Swapping side chains on a nanobody against a TubC docking domain

The nanobody in this exercise covers a mixed surface of helix, strand and loop on the TubC N-terminal docking domain-containing protein from Desulfomonile tiedjei. Strands supply a hydrophobic patch of tryptophan, leucine and alanine. Beside it, a charged helix runs into a loop that carries another tryptophan, and further prolines and arginines complete the footprint.

Target sequence: MGISLEEIIMERITGPGWVATRGVVRDPRSASSAEIEEAEQAMKNLAERGLVTLWRLILEHDGSQMLAAAKPGLQLDKDLEERGAWAKAELY

Starting nanobody: EVQLVESGGGVVQPGGSLRLSCVASRITFPLNYVAWYRQTPGNQRDWLATISSRGITDYADSVKGRFTVSRDNAKNTVYLQMNSLRPEDTALYYCRDLFTGYWGQGTLVTVSS

All structures and outcomes here are computed, so every statement about binding is a prediction from a modelled interface and not a measurement. Residues are numbered sequentially along each chain, without an antibody numbering scheme, and CDR1, CDR2 and CDR3 are the nanobody's binding loops. Every swap is in the binder. Each design is built on and compared with the current lead, the best design so far, which at first is the starting nanobody.

1. L98Q and T100S both alter CDR3, where L98 rests against target P16 and W18 and T100 only grazes target R22 and P28. The pair is predicted to be neutral, and the lead is unchanged. Q98 keeps the leucine's contacts and adds a hydrogen bond to the backbone of target W18, while S100 stays peripheral and binder Y33 loses touch with target A85. Burying an amide costs it its bonds to water, so the new hydrogen bond may do little more than repay that cost.

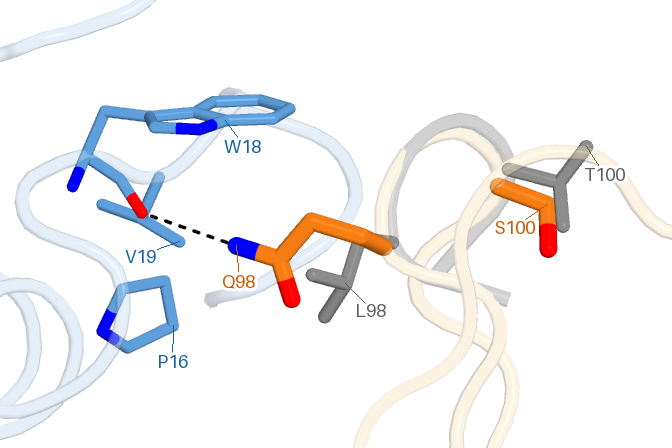
L98Q and T100S with target P16, W18 and V19; in the close-ups, old side chains are gray, new ones orange and target residues blue. These views use one predicted model apiece and draw its polar contacts as dashes; the discussion ignores those that don't recur across predictions.

2. S52T in CDR2 comes with Y102K in CDR3. S52 lies against target R83 and hydrogen-bonds to its backbone, and Y102 leans on target P28 and R29. This design is expected to be a much weaker binder and is dropped. The model cannot place it reliably, so there are no new contacts to read. Threonine's extra methyl may crowd a close backbone contact, or lysine may trade useful ring packing for repulsion from target R29.

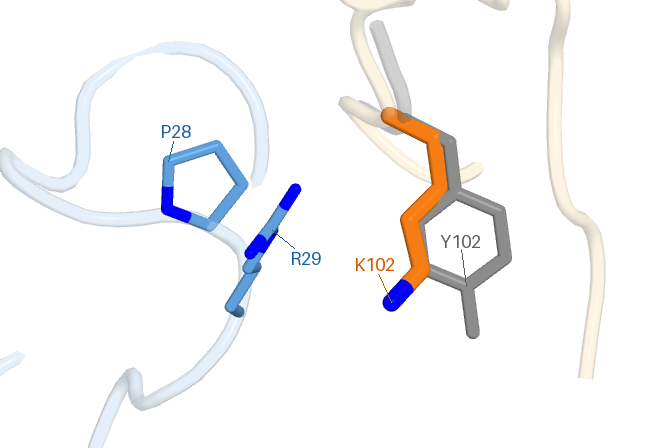
Y102K beside target P28 and R29.

3. S53A removes the hydroxyl from a CDR2 serine that touches target W86. Binding is predicted to stay about the same, so the swap is not kept. Alanine still meets W86, which suggests the hydroxyl is dispensable. Nearby, binder Y33 gains a hydrogen bond to target R83 while losing its contact with A85, and binder R54 bonds to the backbone of target E82, all with no apparent net benefit.

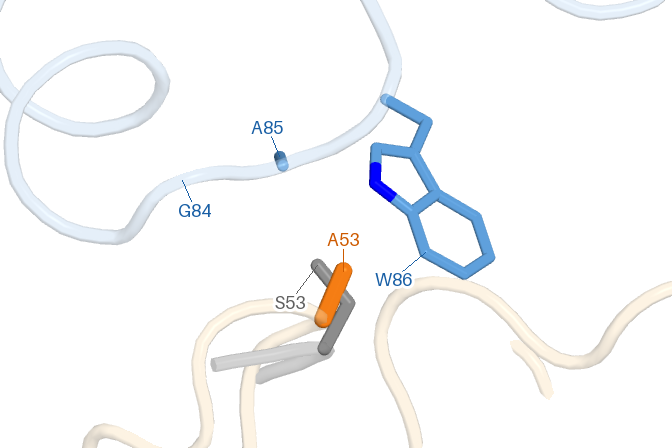
S53A with target G84, A85 and W86.

4. F29Y adds a hydroxyl to a CDR1 phenylalanine with no lasting target contact, and S53L puts leucine where serine touches target W86. Together they are predicted to boost binding, and this design becomes the current lead. Y29 now reaches target H61, L53 lies against W86, and binder N32 picks up target A85. The hydrogen bonds from binder Y33 and R54 seen in design 3 return, but they brought no gain there. The likelier explanation is the new histidine contact, more hydrocarbon against the tryptophan, or both.

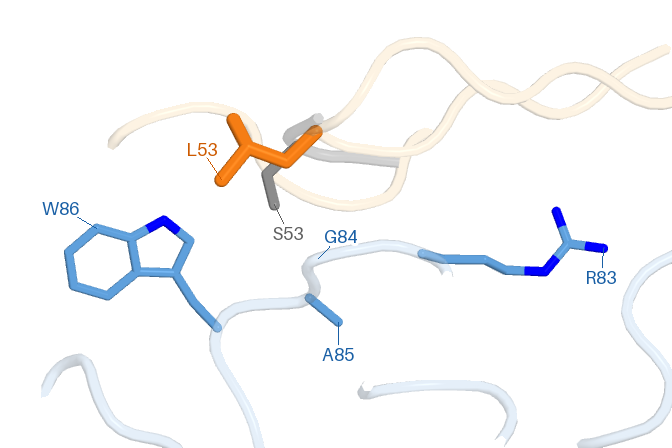
S53L with target R83, G84, A85 and W86.

5. L98Q is now made alone, again replacing the leucine that sits on target P16 and W18. The swap is predicted to be neutral and is set aside. Glutamine once more keeps both contacts and bonds to the W18 backbone. Elsewhere, the backbone of binder V2 gains a hydrogen bond to target R29, while binder Y33 loses its bond to target R83. Leucine and glutamine appear to be roughly equivalent on this lead.

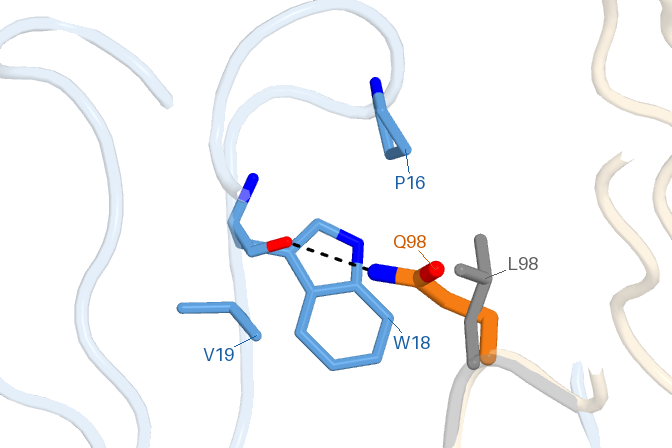
L98Q next to target P16, W18 and V19.

6. I56Y puts an aromatic ring in CDR2, where isoleucine nestles against target R83. The result is expected to be a weaker binder, and I56 stays. Tyrosine only skims target E82 and R83, binder L53 comes away from target W86, and binder E1 loses a salt bridge to target R29. Aromatic rings often stack well on arginine, but this rigid one seems to fit poorly and to disturb other contacts.

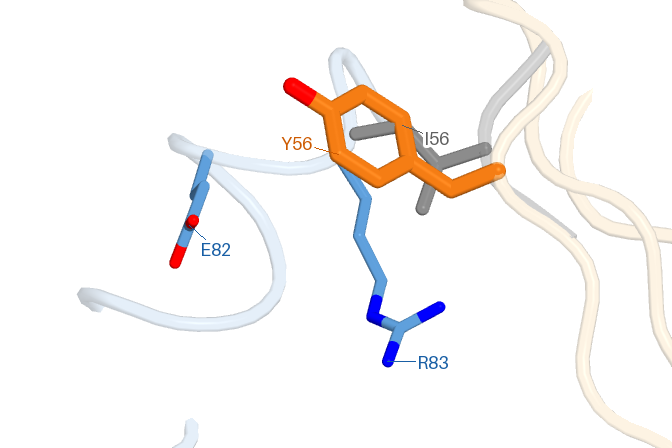
I56Y beside target E82 and R83.

7. R96K and G101V change CDR3 together. R96 contacts target G23 and hydrogen-bonds to its backbone, despite lying near the like charge of target R12, and G101 just brushes target R22, G23 and P28. The pair is predicted to diminish binding sharply and is discarded. No dependable bound structure emerges. Lysine keeps the unfavorable charge but lacks arginine's reach and hydrogen-bonding geometry, while valine may not fit the space or backbone shape that glycine allows. Either could be responsible.

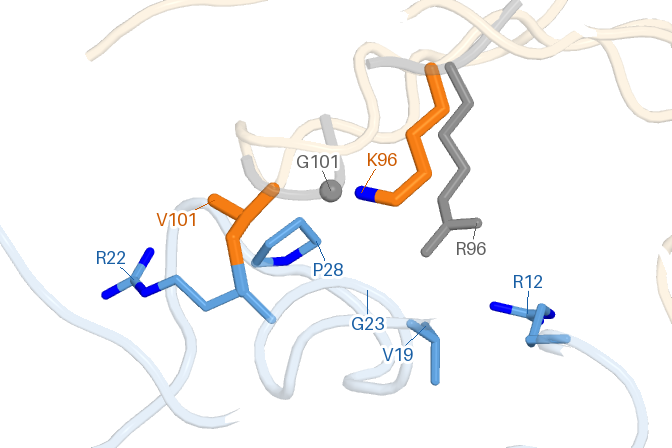
R96K and G101V with target R12, V19, R22, G23 and P28.

8. Y33I in CDR1 is combined with D58Y in CDR2. Y33 spans target W18, L80 and R83 and hydrogen-bonds to that arginine, with which D58 forms a salt bridge. These swaps are predicted to be strongly deleterious, so neither is kept. The placement of the binder becomes uncertain. Two polar partners of target R83 disappear at once, along with a ring covering the hydrophobic patch, which could explain the loss without showing which swap matters more.

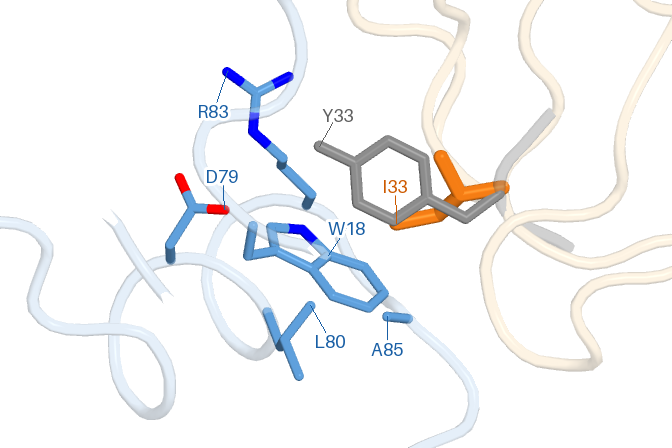
Y33I, overlaid on the lead's pose, with target W18, D79, L80, R83 and A85.

9. I56M replaces the isoleucine against target R83, and T100S trims the threonine at the fringe of target R22 and P28. Little change in binding is predicted, and the lead stands. M56 contacts both E82 and R83, and the S100 backbone hydrogen-bonds to R22, but binder N32 loses its bond to the backbone of target W86. The gains and the loss may cancel. Flexible methionine seems to adapt to this helix better than tyrosine does.

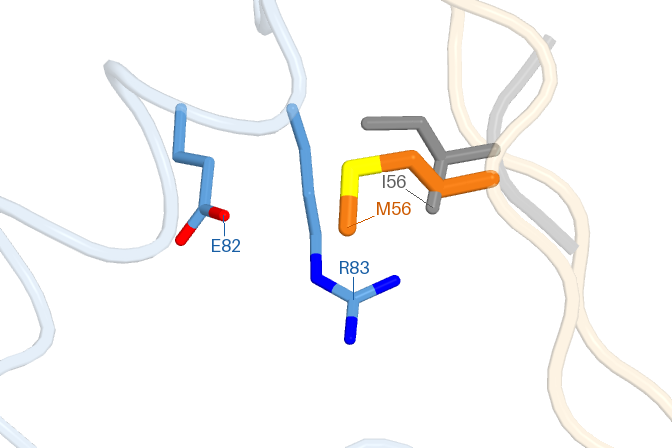
I56M beside target E82 and R83.

10. N32R in CDR1 arrives with T50P in CDR2. N32 touches target A85 and W86 and hydrogen-bonds to the W86 backbone, whereas T50 hardly reaches target P16. A far weaker binder is expected, and the design is dropped. The model finds no convincing way to seat it. Arginine may be too long for a site so close to the target's backbone, and proline, which has no backbone NH, may distort the strand leading into CDR2.

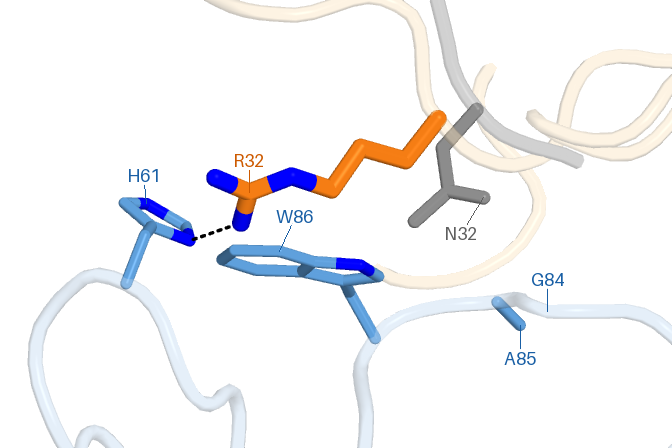
N32R with target H61, G84, A85 and W86.

11. L98P changes the leucine on target P16 and W18, while T100S shortens the residue loosely touching target R22 and P28. Predicted binding falls steeply, and the lead is retained. There is no trustworthy complex to inspect. Because T100S is part of the neutral designs 1 and 9, proline is the main suspect. Its ring restricts the backbone and could bend CDR3 out of shape.

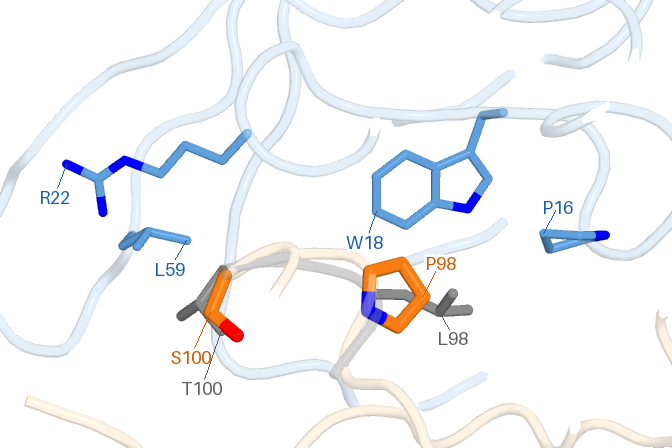
L98P and T100S with target P16, W18, R22 and L59.

12. F99V shrinks a CDR3 phenylalanine that contacts target W18, L57, L59, L80, A85 and A87. The swap is predicted to be beneficial and is carried forward in a new lead. Valine retains only L59 and A87, and binder Y33 loses its contact with target W18 and its hydrogen bond to target R83. Meanwhile, binder L53 gains a contact with target A85 and a backbone-to-backbone hydrogen bond with target G84. The smaller residue may let CDR2 settle closer, though the contacts alone do not clearly explain the gain. A side chain that touches many residues is not necessarily the best fit.

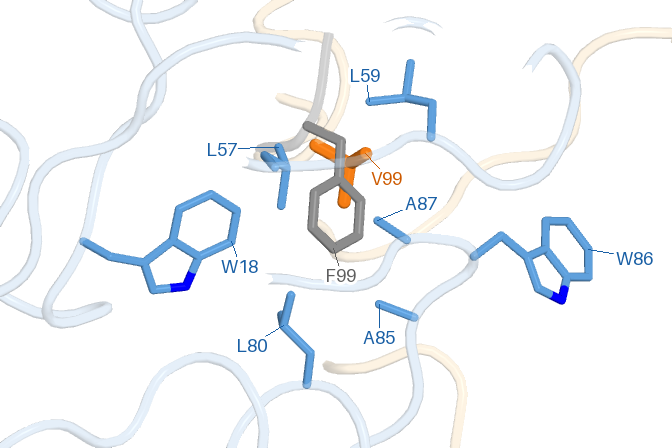
F99V among target W18, L57, L59, L80, A85, W86 and A87.

13. N32S in CDR1 is paired with R54K in CDR2. N32 meets target A85 and W86 and bonds to the W86 backbone, while R54 lies against target R83 and hydrogen-bonds to the backbone of E81, E82 and R83. This design is expected to be a stronger binder and takes over as the current lead. S32 preserves the W86 bond, and K54 keeps the E81 and R83 bonds, gives up the one to E82 and adds a contact with target G84. The backbone of binder L31 now bonds to target W86, and binder Y33 regains target A85. Slimmer side chains may allow a closer fit along this loop, but the credit cannot be divided between them.

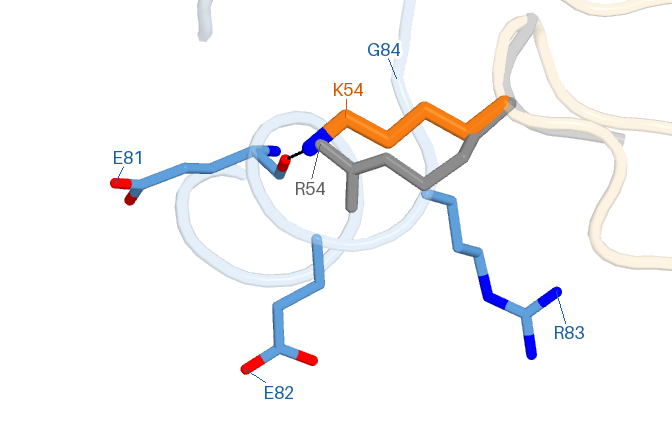
R54K with target E81, E82, R83 and G84.

14. P30D and L98K each introduce a charge, one in CDR1 where proline rests on target W86, the other where leucine covers target P16 and W18. The combination is predicted to be highly deleterious and is discarded. Both new residues keep those contacts, and K98 even bonds to the W18 backbone. However, binder Y29 leaves target H61, and binder D46 comes near the like charge of target E11. Charged groups are costly to strip of water against nonpolar surfaces, so either swap could hurt even while staying in contact.

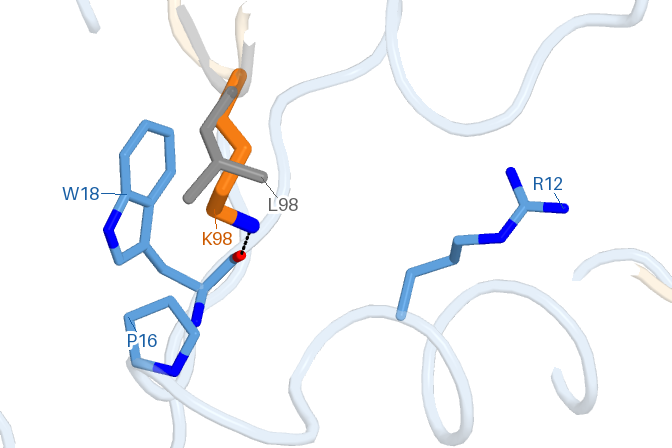
L98K with target R12, P16 and W18.

15. P30L and L98Q place uncharged residues at the same two sites, replacing the proline on target W86 and the leucine on target P16 and W18. They are predicted to boost binding, and both enter the lead. Q98 makes its familiar bond to the W18 backbone, but L30 only grazes W86. Binder S32 gains target A85, binder I56 gains target E82, the L53 backbone bond shifts from target G84 to R83, and binder L31 loses its bond to W86. Since L98Q was neutral on earlier leads, removing the proline may help by letting CDR1 relax, although P30L is never tested alone.

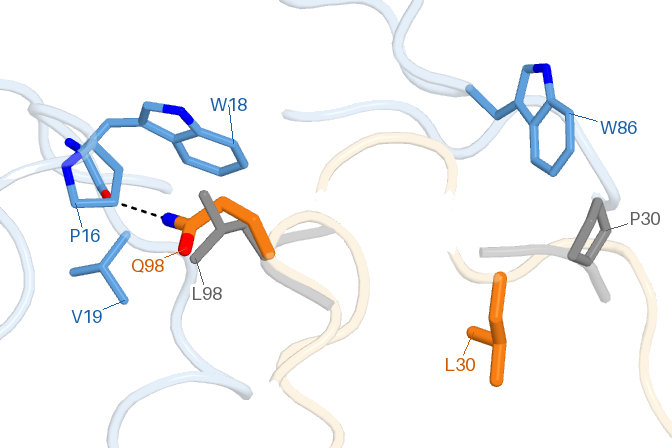
L98Q and P30L with target P16, W18, V19 and W86.

16. L53M replaces the CDR2 leucine that lies on target W86 and shares a backbone hydrogen bond with target R83. The predicted effect is neutral, so leucine stays. Methionine keeps both interactions and adds a contact with target G84. Either side chain apparently gives the tryptophan a suitable nonpolar partner.

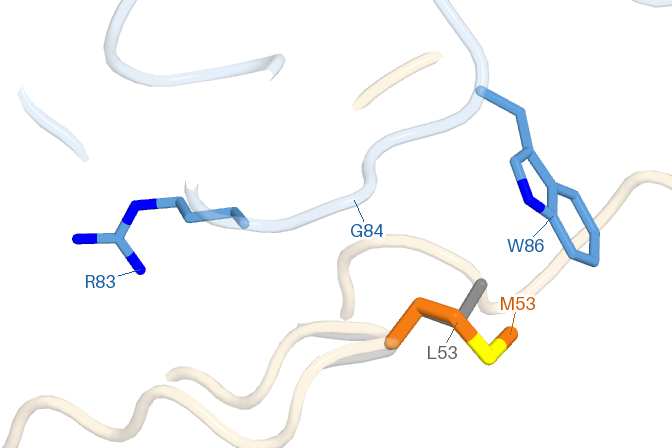
L53M with target R83, G84 and W86.

The best design overall is design 15, which carries F29Y, P30L, N32S, S53L, R54K, L98Q and F99V. It is expected to be a much stronger binder than the starting nanobody, and its interface is modelled with confidence.

Final nanobody: EVQLVESGGGVVQPGGSLRLSCVASRITYLLSYVAWYRQTPGNQRDWLATISLKGITDYADSVKGRFTVSRDNAKNTVYLQMNSLRPEDTALYYCRDQVTGYWGQGTLVTVSS

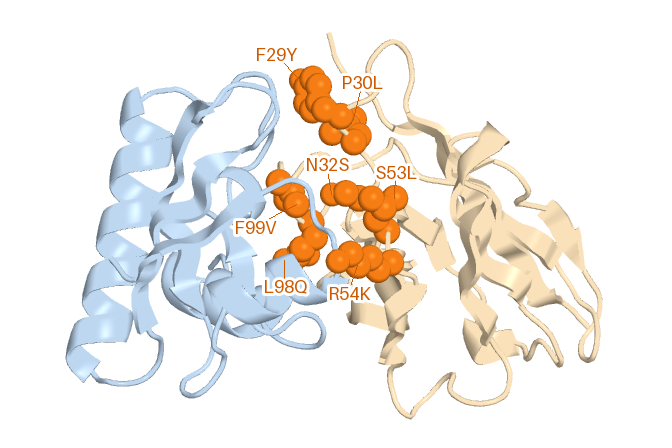
The final complex, with the target pale blue, the binder pale orange and side chains that differ from the start shown as orange spheres.

The predictions favor a binder that follows the target closely from E81 to W86 and hydrogen-bonds to its backbone. In the binder, that means small polar residues at 32 and 52, leucine or methionine at 53, and lysine at 54. Target R83 is a hub, met by the ring of binder Y33, an aliphatic residue at 56 and the negative charge of D58. On the hydrophobic patch, the models prefer compact valine to phenylalanine at binder position 99 and accept leucine or glutamine at 98. Around the edges, the best design sets Y29 against target H61, R96 against G23, Y102 against P28 and R29, and the framework residues Q44 and W47 against E11 and P16, respectively.

The predictions disfavor tyrosine at binder position 56 and, very likely, proline at 98. They also argue against adding charges at 30 and 98, and against the paired swaps at 52 and 102, 96 and 101, 33 and 58, and 32 and 50, though the share of each partner is unknown. Across these models, a comfortable fit appears to count for more than an extra contact or hydrogen bond.